Designing a minibinder against an Archangium ribonuclease regulator protein

The target is the regulator of ribonuclease activity B domain-containing protein from Archangium.

Target sequence: MAKRRKRARIGDVLEVSTPRGLAYIHHTYFTYRPYFEVIRVLPGFFDTRPVDFTDLVNHPKAFFAFYPVRPAVSQGLVEIVAHHPVSPDQAFPAVYRWAGARSREGRVLAWRICEGTKETLVRELSEEQRYLPIFSIFLHDSLVSALEKEWRPEHDIGIPPARQAPAPTPESPKPVDDSAPQRVRHFLYFPTAKASKVVADQLSVQGFTVERRKSAEGKNWLVLAGHTVGPDTPDLDSVRETLERLAQEHSGEYDGHEVEVAPRTESSP

Starting binder: RDFFREILERGQLSVSYVTKSGRSFRGTFQFPPDDFSPLDDEDASDDDVREFLLALLRKRIKKRRRDRGEDVDDLVIFVFRAR

Predicted structure:
């Protein structure tokens, strides 16, 4: 593709070509944490581009979705065709939901209902909750497929409790208990087996649980360093800085960490 | 103002995701400055930078799971949380 001549901005209306005709989305918000872009999916298919989008961007059947707008524009997957101011109520959903637990087949068994920093786990959606936006990032092909099928959030309710096998507990992760010990695993990558072994041995002596293996694509070596972090241990930024220096000293890179969040109490504080 | 450039200067992104089996993970990814070479174009918008970061993040999650010997065909819920 040639260099971009236009950049998506909040308020831009974007045209999406589908096999059923032209569809439109409104770019309404961007956030750093977490890292995503928000749209409102506008109803209807059109044979030709509307000359005015005012009624469409304010349509009561428009719904929030999550979609990487700027990548899509730069790749020519969608086209900026208008600009309309975004009202506060249109910018970001005050309340939204996302999968808290899934079956082996990928069907949602429980939902997290999010409002600001509050999360509530529910196994069955109330009538109002069924209309909440679903925090799941569409890729372009997934967006086009959803448009063609006239998909809406209220159609995606997962597997109701009455149809679920009796399980000991809901699979949904409970809210994180910050006071509980957390298993942290750090990812370090090295260009050679020798460098990875030197670092792995050092970290093992320092008390990390260490795994070392060739990366799946075979280009470098992974050192996976695990430890437990609780409320009384040093913060992860200290550990990160130490591991970054150690990796760099041996021509490697520190890639970050992961914590697996274990289920905790049956209720959150 | 470009919130993406602030994130790029820090070189780190925080993520949260849930696997198909319901296991929850939180973590970070480091993004060294040279990973942004394709975005050195002075015509690159804040949106172009965001696009590149999102693509890298998805790729990095899949790589991480492969490197641990986990199936990348599992449905992975990719979630960003405000902090």
């Amino acid at each position: 593709m040639a260099k971009r001549r236009k950049r998506a901005r909040i308020g831009d209306v974007l045209e999406v070509s589908t096999p059923r005709g032209l569809a439109y989305i409104h770019h309404t918000y961007f956030t750093y944490r977490p890292y995503f872009e928000v749209i409102r999916v506008l109803p209807g298919f059109f044979d030709t581009r509307p000359v005015d989008f005012t009624d469409l961007v304010n349509h009561p059947k428009a719904f929030f979705a999550f979609y990487p707008v700027r990548p899509a524009v730069s790749q020519g997957l969608v086209e900026i065709v208008a600009h309309h101011p975004v009202s506060p109520d249109q910018a970001f959903p005050a309340v939204y939901r996302w999968a808290g637990a899934r079956s082996r087949e990928g069907r949602v068994l429980a939902w997290r209902i999010c409002e600001g920093t509050k999360e509530t786990l529910v196994r069955e959606l109330s009538e109002e909750q069924r209309y909440l936006p679903i925090f799941s990032i569409f890729l372009h092909d997934s967006l086009v497929s959803a448009l063609e099928k006239e998909w809406r959030p209220e159609h995606d309710i997962g597997i109701p409790p009455a149809r679920q096998a009796p399980a000991p507990t809901p699979e949904s992760p409970k809210p994180v208990d910050d006071s509980a010990p957390q298993r942290v695993r750090h990812f370090l990558y090295f260009p050679t087996a020798k460098a990875s072994k030197v670092v792995a041995d050092q970290l093992s002596v320092q008390g990390f649980t260490v795994e070392r293996r060739k990366s799946a694509e075979g280009k470098n070596w992974l050192v996976l360093a695990g430890h437990t972090v609780g409320p009384d241990t040093p913060d992860l930024d200290s550990v990160r800085e130490t591991l970054e220096r150690l990796a760099q000293e041996h021509s490697g890179e520190y890639d970050g960490h992961e914590v697996e969040v274990a289920p905790r109490t049956e209720s959150s504080p | 103002r470009d919130f993406f450039r602030e994130i790029l200067e820090r070189g780190q992104l925080s993520v949260s995701y849930v696997t198909k089996s319901g296991r929850s993970f939180r973590g970070t990814f480091q993004f060294p400055p040279d990973d942004f070479s394709p975005l050195d174009d002075e015509d690159a918008s804040d949106d172009d930078v965001r696009e590149f970061l999102l693509a890298l993040l998805r790729k990095r999650i899949k790589k991480r799971r492969r490197d641990r010997g986990e199936d990348v065909d599992d449905l992975v819920i990719f979630v960003f949380r405000a902090r």

Every structure and binding outcome here is predicted by computation; none has been measured.

1. Each mutant is compared with the template, meaning the best design so far. Y17P edits the binder's first strand, where the tyrosine hydrogen-bonds to target E258 and lies against it. The predicted verdict is strongly detrimental. The mutant has no reliable bound arrangement to inspect. Proline removes both the aromatic side chain and a backbone NH, so it probably costs the E258 contact and disturbs the strand as well.

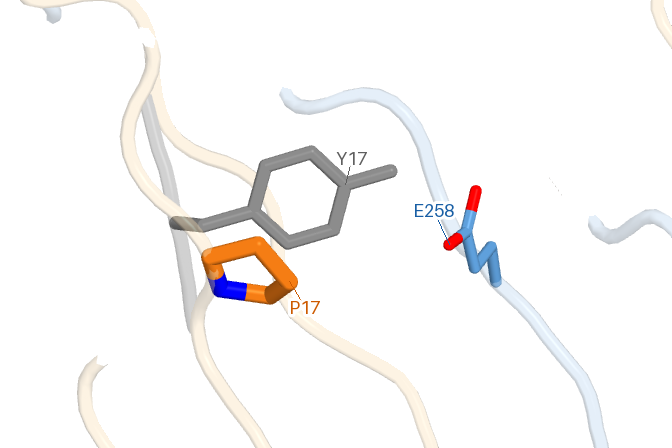
Y17P beside target E258, with the old side chain gray, the new one orange and target residues blue. Each close-up shows one of several predicted models, with close polar atoms joined by dashes; a bond that most other predictions lack is treated as absent in the text.

2. R26Y lies in the binder's second strand, where the arginine pairs its backbone with target V259 and rests against V261. No appreciable effect on binding is predicted, and the template stays. The tyrosine keeps the backbone bond, touches both valines and adds a hydrogen bond to target Q182 as the binder shifts. The backbone pairing seems to matter more here than which of these side chains is present.

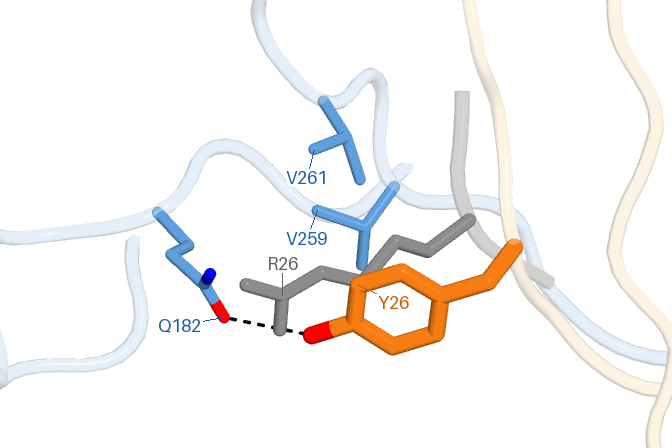
R26Y with target Q182, V259 and V261.

3. F29R/R50M changes a second-strand residue that grazes target D255 and a second-helix arginine that contacts target F30, Y35, E37 and R70, forming a salt bridge with E37. This mutant is predicted to associate less readily than the template. R29 gains a salt bridge to D255, but M50 finds no lasting partner. The binder moves, its Q12 gains a hydrogen bond to target R240, and its R64 loses one to the backbone of H257. The losses may outweigh the gains, though neither edit can be blamed separately.

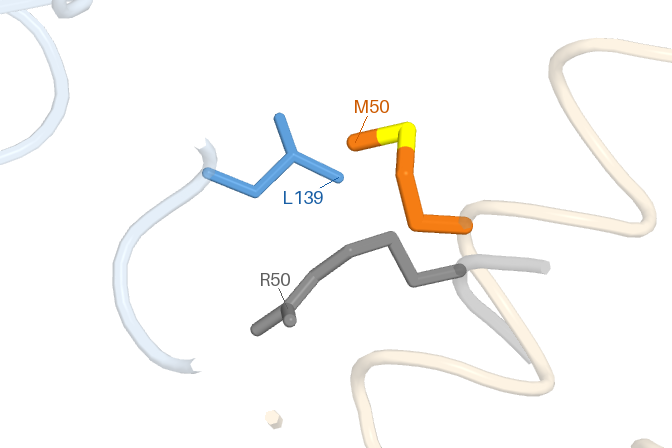
R50M with target L139.

4. Next comes F25D/L54T. Binder F25, in the second strand, lies against target E260, and L54, in the second helix, against target Y35. Predicted binding is greatly diminished, and the model cannot place the binder with confidence. An aspartate beside E260 would bring two negative charges together, while threonine offers less nonpolar surface than leucine. Either could contribute.

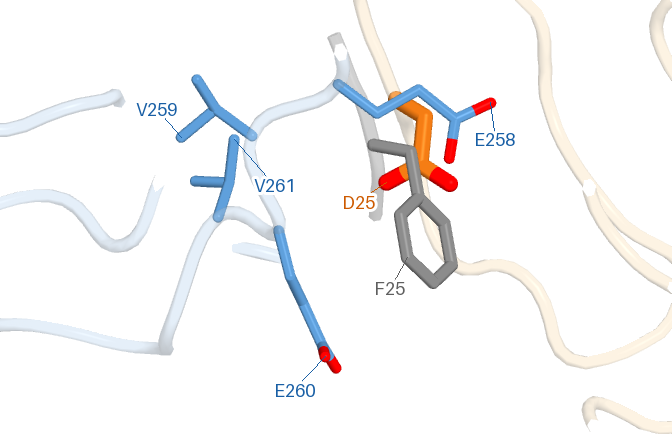
F25D with the target stretch from E258 to V261.

5. F4L shrinks a residue in the binder's first helix that only brushes target Y32. The modelled grip neither tightens nor loosens, so the template is unchanged. L4 makes no persistent contact, and in the shifted complex binder D47 loses its salt bridge to target R70. Neither the ring nor that bridge appears essential.

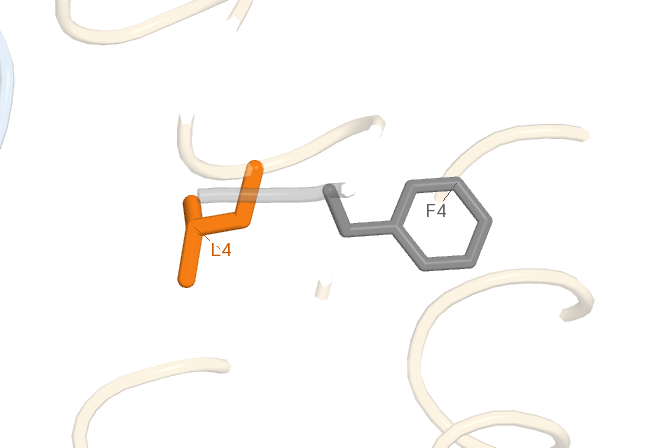
The F4L edit, with no target residue near enough to draw.

6. L54K/R83Y replaces the leucine that meets target Y35, along with the binder's last residue, which has no regular partner. The pair is predicted to be inconsequential and is not kept. The binder shifts, and neither new residue holds on to the target. The L54 contact therefore looks dispensable, which points to F25D as the likelier culprit in mutant 4, without proving it.

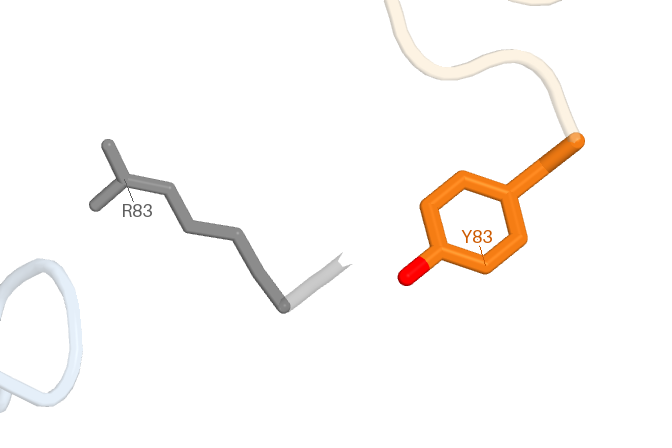
The R83Y edit, with no target residue close enough to show.

7. R23Y edits a second-strand arginine that forms a salt bridge with target E260. The computed effect on binding is unfavorable. The tyrosine settles against target A262 instead, and as the binder moves, its Q30 loses a hydrogen bond to target E244. A neutral ring cannot replace the charge pairing, which suggests that E260 is best met by a positive side chain.

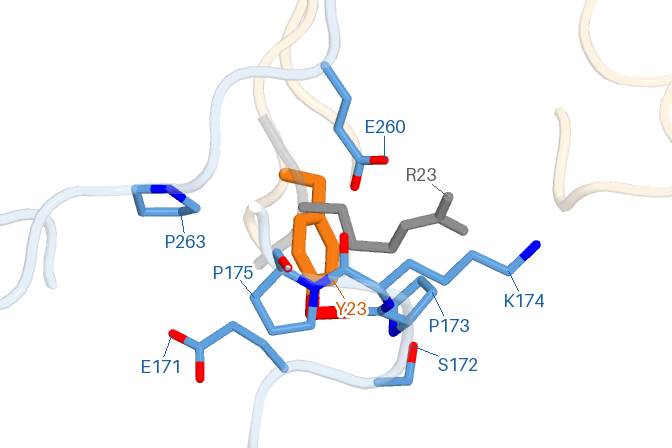
R23Y with target E260, P263 and the stretch from E171 to P175.

8. G27K/S45A alters a second-strand glycine that lightly touches target H257 and E258, and a loop serine at the fringe of target R7. The mutant is expected to associate far less readily than the template, and no dependable complex emerges. A lysine might seem a natural partner for E258, but its long side chain may not fit where the strands meet. That remains an inference, since S45A comes with it.

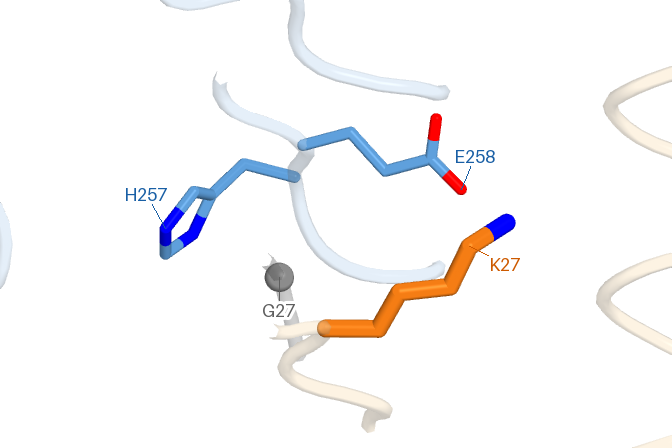
G27K with target H257 and E258.

9. F4I puts a branched aliphatic residue in place of the first-helix phenylalanine that skims target Y32. Predicted binding is essentially unaffected, and the template stands. The binder shifts, and I4 has no sustained contact with the target. Leucine and isoleucine agree: this position seems to contribute little to the interface.

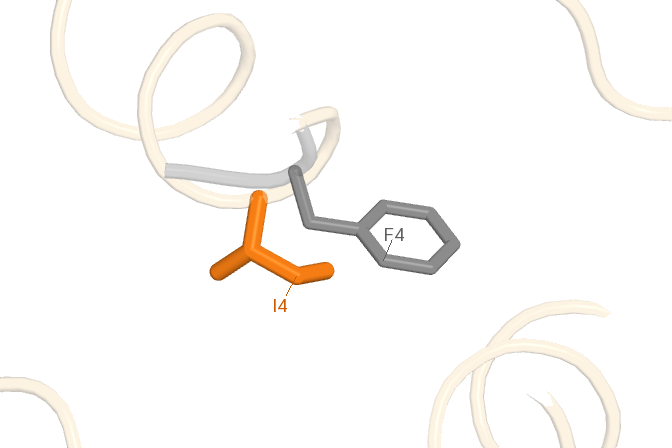
The F4I edit, with no target residue within drawing range.

10. F3L changes the neighboring first-helix residue, which has no consistent contact with the target. The predicted hold is about as firm as before, and the edit is not retained. Although the binder moves somewhat, L3 also remains without a partner, as one might expect for a conservative swap outside the binding surface.

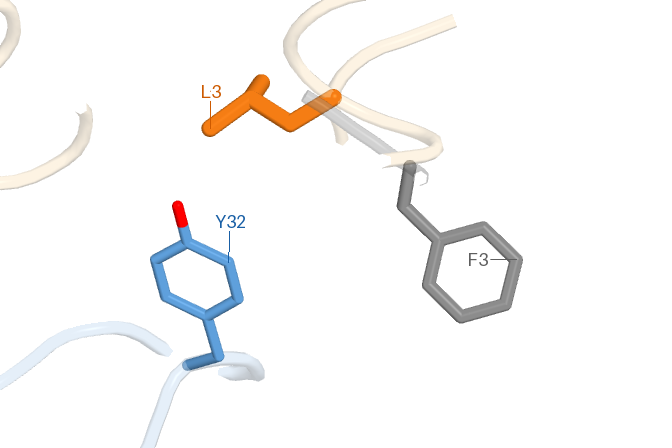
F3L with target Y32.

11. G27A adds a single methyl group to the glycine that grazes target H257 and E258. The predicted verdict is beneficial, and this mutant becomes the template. A27 now packs against E258, although binder T28 loses a hydrogen bond to the backbone of H257 as the complex adjusts. Alanine probably fills a small gap and makes the strand less flexible. Read alongside mutant 8, this suggests room for a methyl group but perhaps not for a lysine.

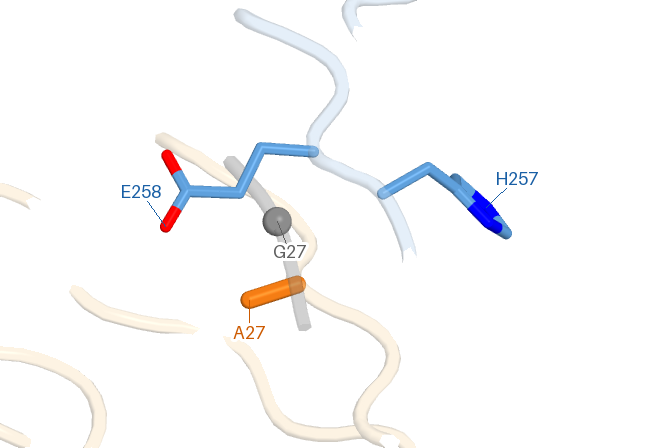
G27A with target H257 and E258.

12. Q30V/R81D is built on the G27A template. Binder Q30, in the second strand, pairs its backbone with target D255, contacts Y254 and D255, and hydrogen-bonds to E244. Binder R81, in a loop, sits against the like-charged target R33. The computed effect is favorable, and both edits enter the template. The binder adopts a different orientation, in which V30 keeps the Y254 and D255 contacts without the E244 bond, and D81 has no steady partner. Valine suits a strand, and removing R81 may relieve repulsion, but the credit cannot be divided.

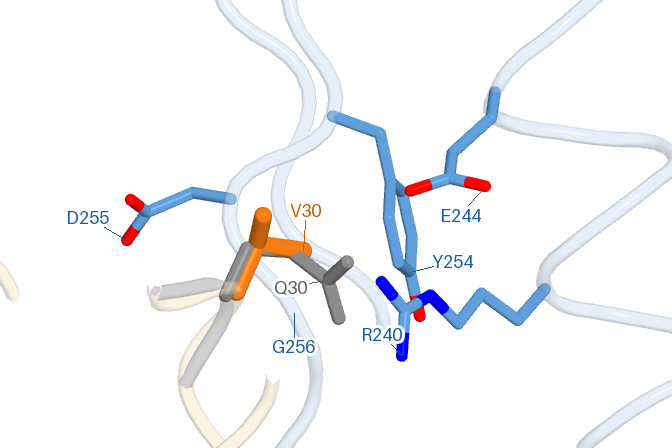
Q30V with target R240, E244, Y254, D255 and G256.

13. T28E edits a second-strand threonine that pairs its backbone with target H257 and packs against it. The mutant is predicted to associate less readily than the template. E28 preserves both contacts, so local contacts do not explain the decline. Elsewhere, a shift brings binder R23 near the like-charged target R185 and breaks the hydrogen bond from binder Q12 to target R240. Threonine's preference for strands may also matter.

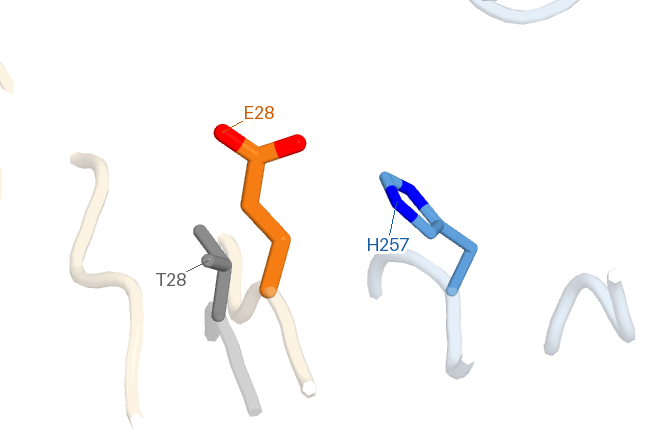
T28E with target H257.

14. K59E reverses the charge of a second-helix residue that has no stable target contact. Predicted binding is enhanced, and the edit joins the template. E59 rests against target L139. As the binder shifts, its D35, D41 and F52 gain packing against target P71, Y32 and F36 respectively, while its E70 loses a salt bridge to target R185. The glutamate forms no salt bridge with the target, so the benefit plausibly comes from the better seating of the binder as a whole.

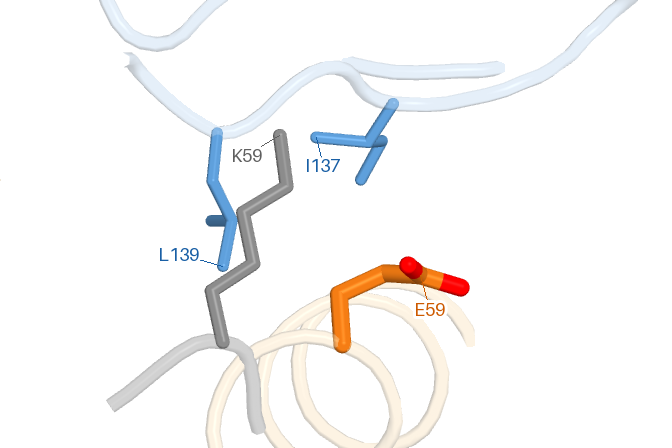
K59E with target I137 and L139.

15. Q12R changes a first-strand glutamine that hydrogen-bonds to target R240. The modelled grip loosens. R12 gains a salt bridge to target D237 but also lies against the positive R240. The binder shifts, and its R10 loses both its own bridge to D237 and its backbone bond to R240. The new arginine seems merely to take over a neighbor's partner while adding repulsion.

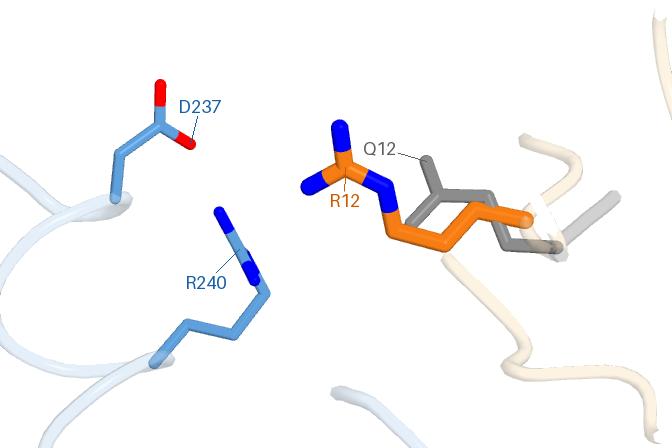
Q12R with target D237 and R240.

The best design overall is mutant 14, which carries G27A/Q30V/K59E/R81D. It is predicted to bind far better than the starting binder, and its interface is modelled with confidence.

Final binder: RDFFREILERGQLSVSYVTKSGRSFRATFVFPPDDFSPLDDEDASDDDVREFLLALLRERIKKRRRDRGEDVDDLVIFVFDAR

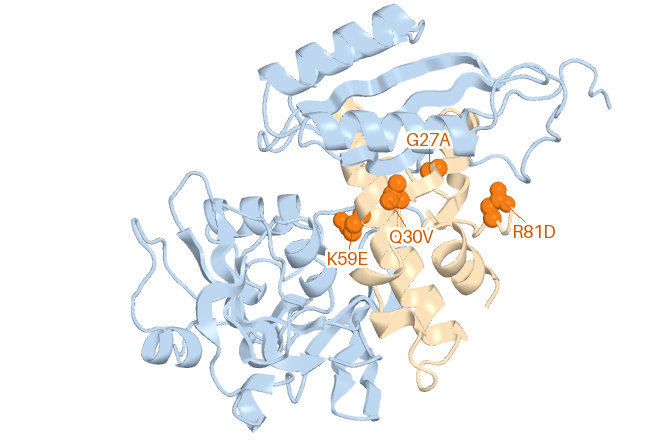
The final complex, with the target pale blue, the binder pale orange and the side chains that differ from the start as orange spheres.

The predictions favor a binder that pairs a strand with the target's D255 to V261 segment, through backbone bonds at binder positions 24, 26, 28 and 30. Along that strand, they favor a positive residue at 23 and phenylalanine at 25 against target E260, a small alanine at 27 against E258, and threonine at 28 against H257. Position 26 accepts arginine or tyrosine, and valine at 30 fits against Y254. From the adjacent strand, binder Y17 also meets E258.

The second helix answers the target's acidic residues with positive side chains: binder R60, R64 and R68 engage D255 and E258, and K63 engages D141. Binder F52 supplies an aromatic ring for target Y35, F36 and I137, and glutamate is preferred to lysine at 59. Near target D237 and R240, the models favor R10 with a neutral Q12, while binder D48 pairs with target R33. Positions 3 and 4 tolerate the aliphatic replacements tried.

The predictions argue against proline at 17, glutamate at 28, arginine at 12 and loss of the positive charge at 23. Less certainly, because they were tried only in pairs, they discourage an acid at 25 and a long side chain at 27.